The starting design was an 84-residue helical minibinder, modelled against bacterial holo-[acyl-carrier-protein] synthase with its first and third helices lying across the target's β-sheet. Every structure described here, and every gain, loss or lack of change, was estimated by computation rather than measured.

Target sequence: MIKGIGIDIIEIDRIGQAISKNNGFMDRIFTLNEQRLFEEKNNIMETIAGHFAAKEATAKALGTGIRNMKWKDIEILKDSLGKPYVELHNNAKTLADSMHIEQILISISHNKSNAVAQAIAI

Starting binder: SAAVVASVLQEIFKAFKEILDLVAQYNPKMAKEFTKKYEAAVKKYNQALKEKDDDKMEAKREKVKAETLNVVNQLDAAIRKANQ

Co-folded model of the target and the binder:
């Protein structure tokens, strides 16, 4: 049963601006595991923007947006084949459990200007 | 540019179509309803690409993007209502 959906679009330049304006942006938004994944990709902005869009899309699929949870509670990782997947922590996990969500399917794409992500809660 | 605009909207349409295909497995009637809205958005997008005035084309493009994302929000609301 589908429990919710989300699509989000992020301008890559706006992510770059947020990082440059705010020394704490990366640490507030992304887990250490996520930051390590970015470093493996030489911190290219397309990847970072894609992960942020995926967090936003996931929050929409949970039905609340980011309210009452932290950005780090929605962790976007990659499996051994490079496919993105979601791990939920803390309040995000509690919300998903209360909704009986067994899986959140995500996908991420980008071009030079924008990243697009989708999330489907099942 | 028009090429950049097409790329962003095409990614949004691809994502929306993938969602509709999955919804069709659980609620074919809902998927059919929202596929009509998806197709209407694609048609408006194709019409916007015919506009010769750059400012008018940009305004139509942004309107199609906003309407498409709103239809996605409507689908999410419909899914949640169906689960009540």

Helix 1 ran from the target loop around Asn111 to the target's N-terminus, resting binder Ile12, Ile19 and Leu22 on a stretch of isoleucines along the way. Alongside it, helix 3 laid binder Leu69, Val72, Leu75 and Ile79 over target Ile9, Ile7 and Ile5. Binder Asp76, Arg80 and Asn83 hydrogen-bonded to the target's backbone. This design was the first baseline.

## Round 1: Tyr26Ile

Tyr26Ile was predicted to weaken binding. The isoleucine, on helix 1, still met target Met1 and Ile2 as the tyrosine had, but nearby binder Val23 lost touch with target Ile2. The larger ring probably filled this end of the interface better.

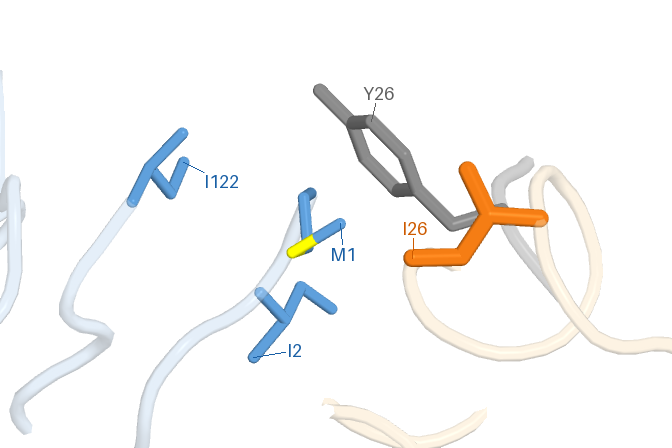
Tyr26Ile beside target Met1, Ile2 and Ile122, with the old side chain in gray, the new one in orange and target residues in blue. Throughout, dashed lines are the polar contacts of just the one model drawn; the text goes by what most predictions agree on, which may be fewer bonds.

## Round 2: Ile19Phe + Asp76Phe

Ile19Phe + Asp76Phe brought a large predicted loss. Binder Ile19 had nestled among target Ile5, Ile7 and Ile120, while binder Asp76 had bonded to the backbone of target Ile5. The double mutant could not be placed reliably on the target. Crowding by the rings is plausible, but neither mutation can be blamed individually.

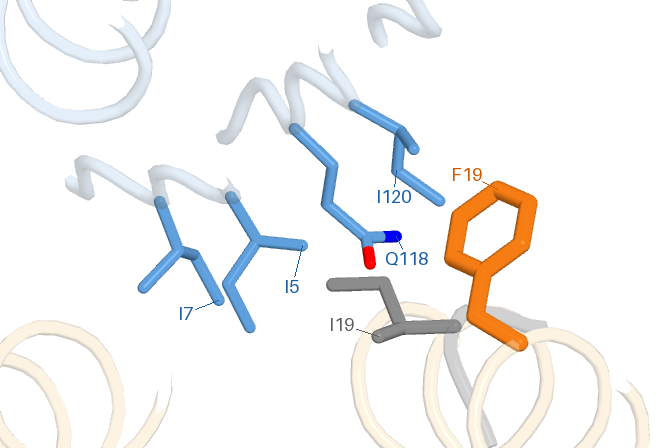
Ile19Phe with target Ile5, Ile7, Gln118 and Ile120.

## Round 3: Ile19Gln

With Ile19Gln, computed binding went down. Glutamine kept the isoleucine's neighbours and added hydrogen bonds to target Gln118 and the backbone of target Gly6, while binder Leu69 picked up target Ile7. Those additions apparently did not repay the cost of burying an amide among hydrophobic side chains.

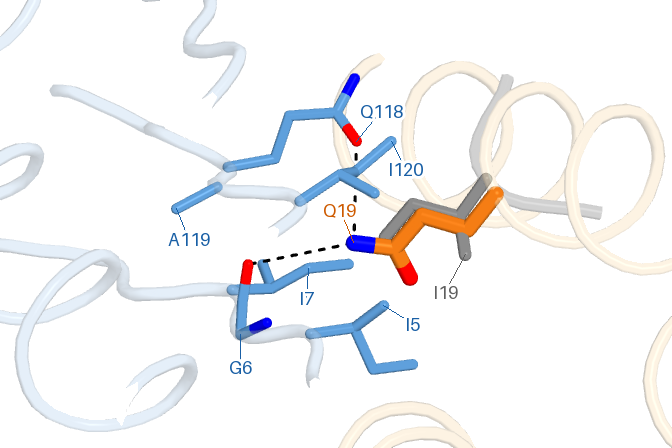
Ile19Gln among target Ile5, Gly6, Ile7, Gln118 and Ile120.

## Round 4: Ser1Gly

Ser1Gly left predicted affinity about where it was. Neither residue, at the binder's N-terminal tip, engaged the target consistently, and the mutation was not kept.

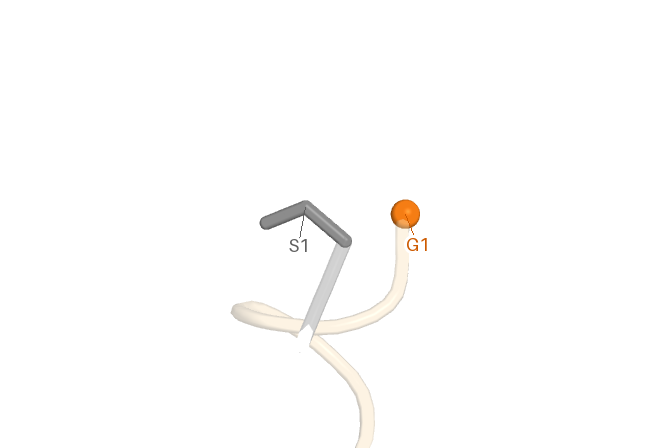
Ser1Gly, with no target residue near enough to draw.

## Round 5: Val4Leu + Asp76Trp

The modelled interaction got much weaker with Val4Leu + Asp76Trp. Binder Leu4 touched target Ser113 just as valine had. The tryptophan spread over target Lys3, Gly4, Ile5 and Gly63, exchanging the aspartate's hydrogen bond to the Ile5 backbone for one to the backbone of target Lys60. Binder Arg80 meanwhile lost its bonds to target Lys60 and Ala61. Disruption of this polar cluster is a likely cause, although the two mutations were not separated.

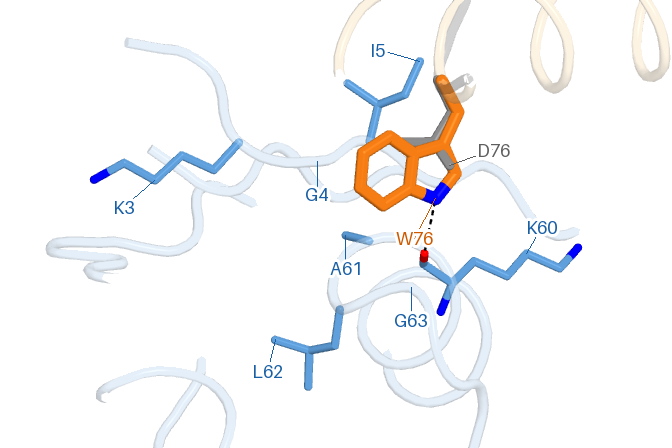
Asp76Trp with target Lys3 to Ile5 and Lys60 to Gly63.

## Round 6: Ile19Glu

Predicted affinity fell sharply with Ile19Glu. No dependable bound arrangement emerged, so there were no new contacts to inspect. The isoleucine had sat against target Ile5, Ile7 and Ile120, where a carboxylate would presumably pay even more for shedding water than the neutral glutamine had.

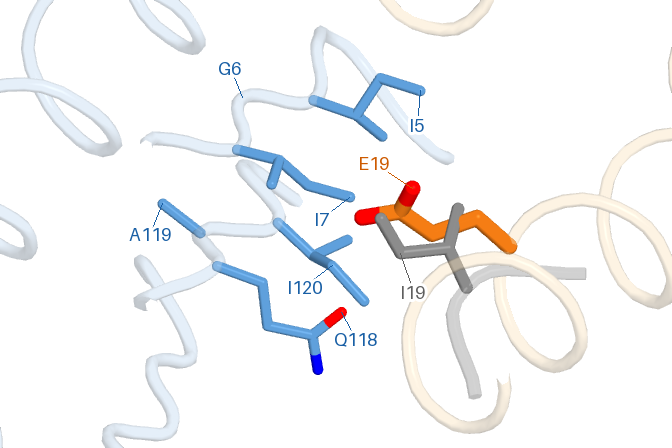
Ile19Glu with target Ile5, Gly6, Ile7, Gln118 and Ile120.

## Round 7: Arg80Tyr

Arg80Tyr gave a predicted loss. Arginine had reached from helix 3 to the backbone of target Lys60 and Ala61, whereas tyrosine found no lasting partner. A long, flexible hydrogen-bond donor suits the exposed carbonyls at the end of a helix, and the rigid ring probably could not stand in for it.

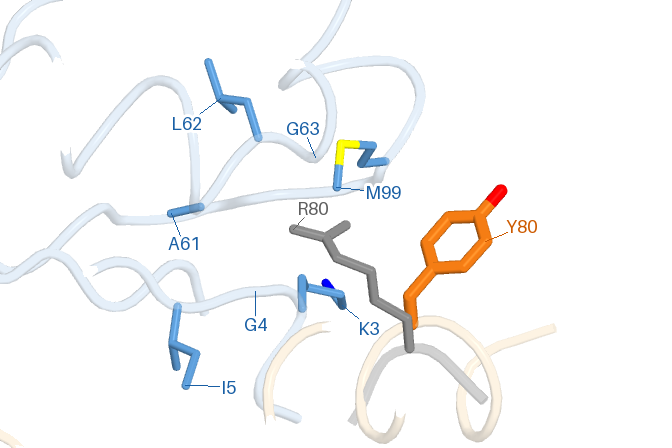
Arg80Tyr near target Lys3, Ile5, Ala61, Leu62 and Met99.

## Round 8: Leu69Trp

Computed binding was essentially unchanged by Leu69Trp. This helix 3 position switched from target Ile9 to Ile7. Binder Phe16 and Tyr26 gained contact with target Ile7 and Ile122 respectively, but binder Val8, Ile12 and Leu22 drew away from target Asn114, Ile9 and Ile2. The changes seem to have cancelled, and the starting design remained the baseline.

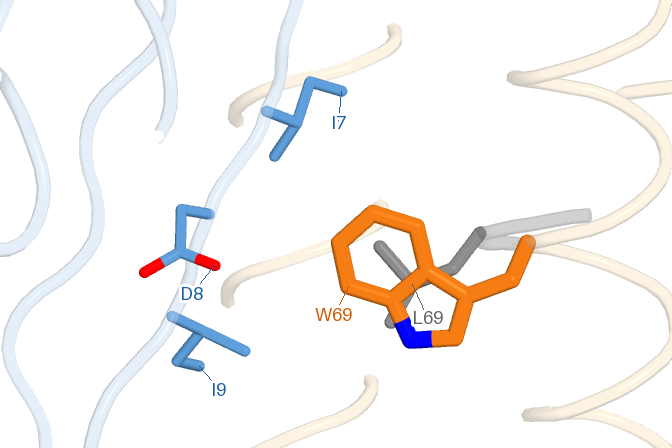
Leu69Trp beside target Ile7, Asp8 and Ile9.

## Round 9: Glu11Leu

Glu11Leu was predicted to strengthen binding and was carried forward. The glutamate, on helix 1, had hydrogen-bonded to target Ser109 and leaned on target Val116. Leucine gave up the bond but lay against both residues and target His110, while binder Leu22 slipped off target Ile2. Despite its polar residues, this patch appeared to prefer a nonpolar cover, perhaps because the hydrogen bond had not offset the partial burial of a charge.

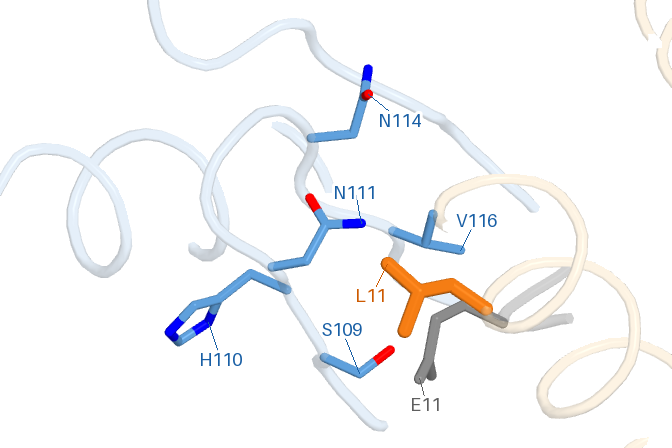
Glu11Leu with target Ser109, His110, Asn111, Asn114 and Val116.

## Round 10: Leu22Lys

Predicted affinity rose with Leu22Lys, which joined Glu11Leu in the baseline. The leucine had been touching only target Ile120, whereas lysine also reached target Leu105 and Ile122. Elsewhere on helix 1, binder Ala15 met target Ile7 and binder Glu18 gained a hydrogen bond to target Ser107. Lysine can lay its methylenes on a hydrophobic surface while keeping its charge in water, but the benefit may equally have come from a small resettling of the helix once leucine was gone.

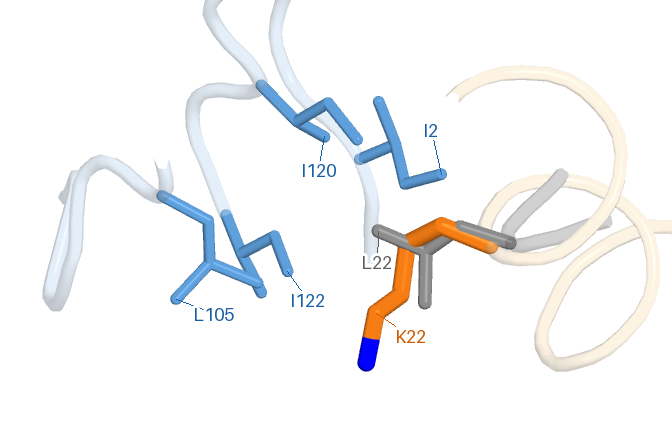
Leu22Lys with target Ile2, Leu105, Ile120 and Ile122.

## Round 11: Val8Leu + Arg61Leu

The modelled interaction got stronger with Val8Leu + Arg61Leu, and both were kept. Binder Val8 had touched target Asn114, and the longer leucine held that contact while extending to target Ile9. Binder position 61, on helix 3, had no persistent target contact before or after. The added hydrophobic packing at position 8 is the more obvious explanation, but the gain can only be assigned to the pair.

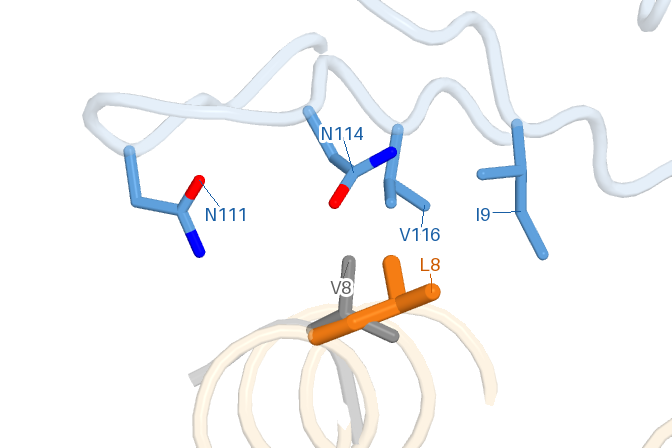
Val8Leu with target Ile9, Asn111, Asn114 and Val116.

## Round 12: Val4Gln + Lys22Val

Val4Gln + Lys22Val made little difference to computed binding and was not adopted. Binder position 4 only grazed the target around Ser113 with either side chain. Binder Val22 retained target Ile120 but fell short of Leu105 and Ile122. Unless the glutamine compensated, the lysine's extra reach was not essential.

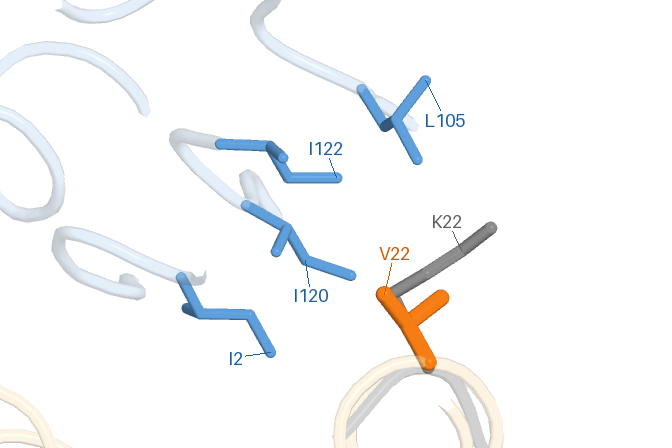
Lys22Val with target Ile2, Leu105, Ile120 and Ile122.

## Round 13: Thr35Ser

The predicted effect of Thr35Ser was neutral, so the baseline stood. This was a conservative swap on helix 2, where neither side chain made sustained contact with the target.

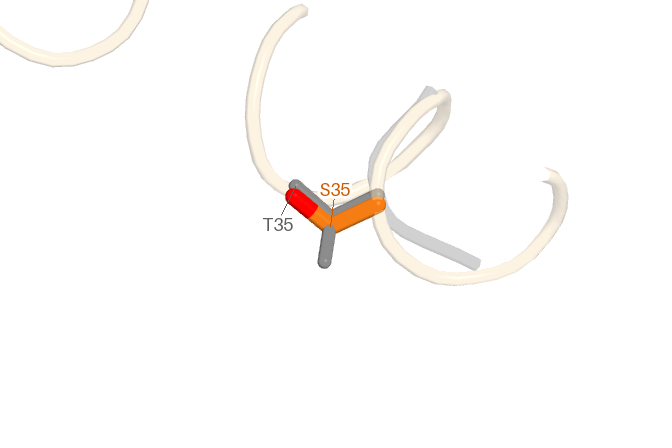
Thr35Ser, with no target residue within drawing range.

## Round 14: Ile12Lys

Computed binding went down with Ile12Lys. Like the isoleucine, the lysine lay against target Ile9, but binder Leu8, Lys22 and Leu69 parted from target Asn114, Ile122 and Ile9 respectively. Binder Leu11 newly met target Asn114, and binder Phe16 met target Ile7. A charge was probably harder to accommodate here, in the hydrophobic middle of the interface, than at position 22.

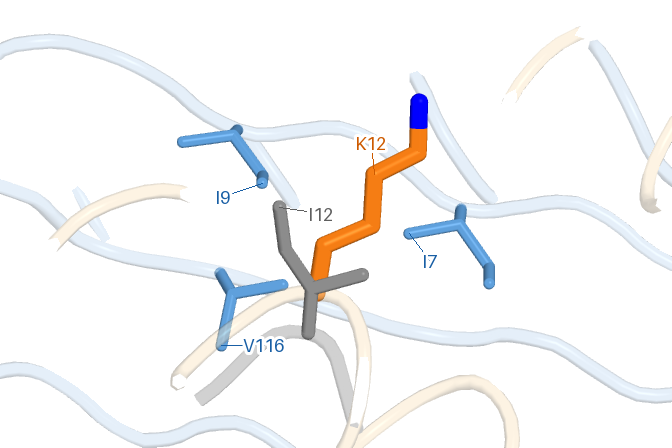
Ile12Lys with target Ile7, Ile9 and Val116.

## Round 15: Leu8Phe

Leu8Phe produced a large predicted loss. The ring kept the leucine's partners, target Ile9 and Asn114, and binder Leu11 also reached Asn114. However, binder Leu69 lost target Ile9 and binder Lys22 lost target Ile122. Phenylalanine may have been bulky enough to shift the helices, although these modest changes do not fully explain the size of the drop.

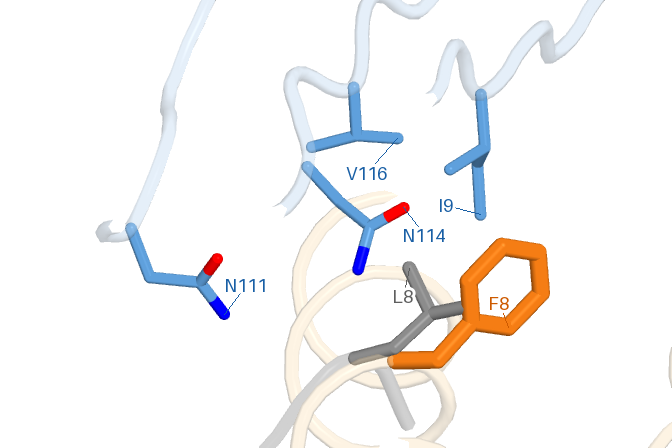
Leu8Phe with target Ile9, Asn111, Asn114 and Val116.

## Round 16: Val5Ala + Gln47Lys

Predicted affinity held level with Val5Ala + Gln47Lys, and neither was retained. These binder positions, on helices 1 and 2, had no regular contact with the target in either form.

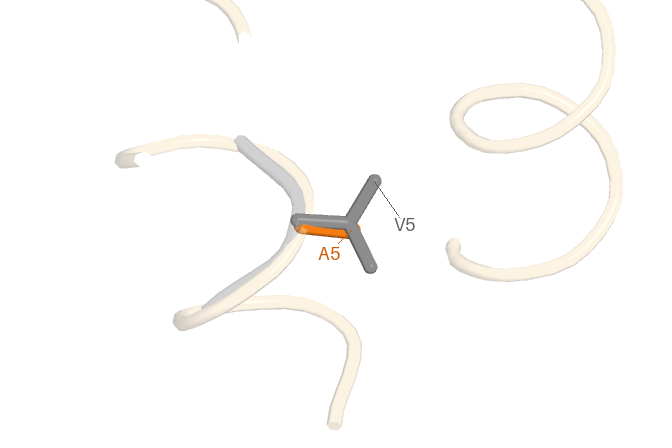
Val5Ala, with no target residue close enough to show.

## The best design and what the target wants

The best variant in the series came from round 11 and carried Val8Leu + Glu11Leu + Leu22Lys + Arg61Leu. Its predicted binding was far stronger than that of the starting design, and its interface was modelled with confidence.

Final binder: SAAVVASLLQLIFKAFKEILDKVAQYNPKMAKEFTKKYEAAVKKYNQALKEKDDDKMEAKLEKVKAETLNVVNQLDAAIRKANQ

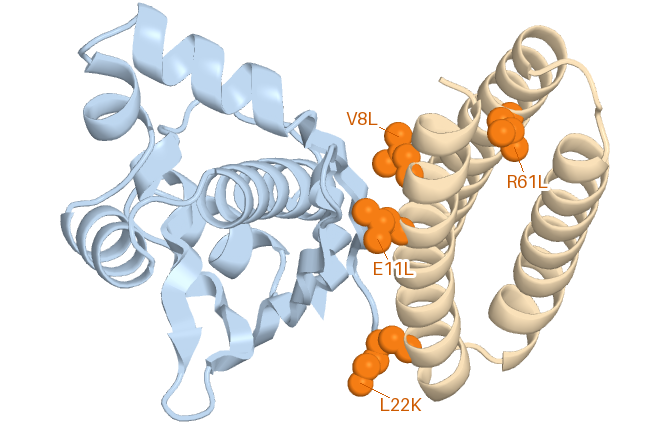
The whole final complex, with the target in pale blue, the binder in pale orange and the side chains that differ from the start as orange spheres.

The predictions favor medium-sized aliphatic side chains over the strip formed by target Ile5, Ile7, Ile9, Val116 and Ile120. On binder helix 1, that means leucine at 8 and 11 and isoleucine at 12 and 19, with Leu69, Val72, Leu75 and Ile79 completing the cover from helix 3. Toward the rim, tyrosine is preferred to isoleucine at binder position 26. Lysine is preferred to leucine at 22, though valine may also serve.

They also favor keeping binder Arg80, and probably Asp76, bonded to the target's backbone. Binder Ser7, Glu18 and Asn83 supplied further hydrogen bonds, but were never varied. The choices to avoid are a polar or charged residue at binder position 19, lysine at 12, phenylalanine at 8 and tyrosine at 80. Aromatics at 76 are suspect too, although they were tried only alongside other mutations.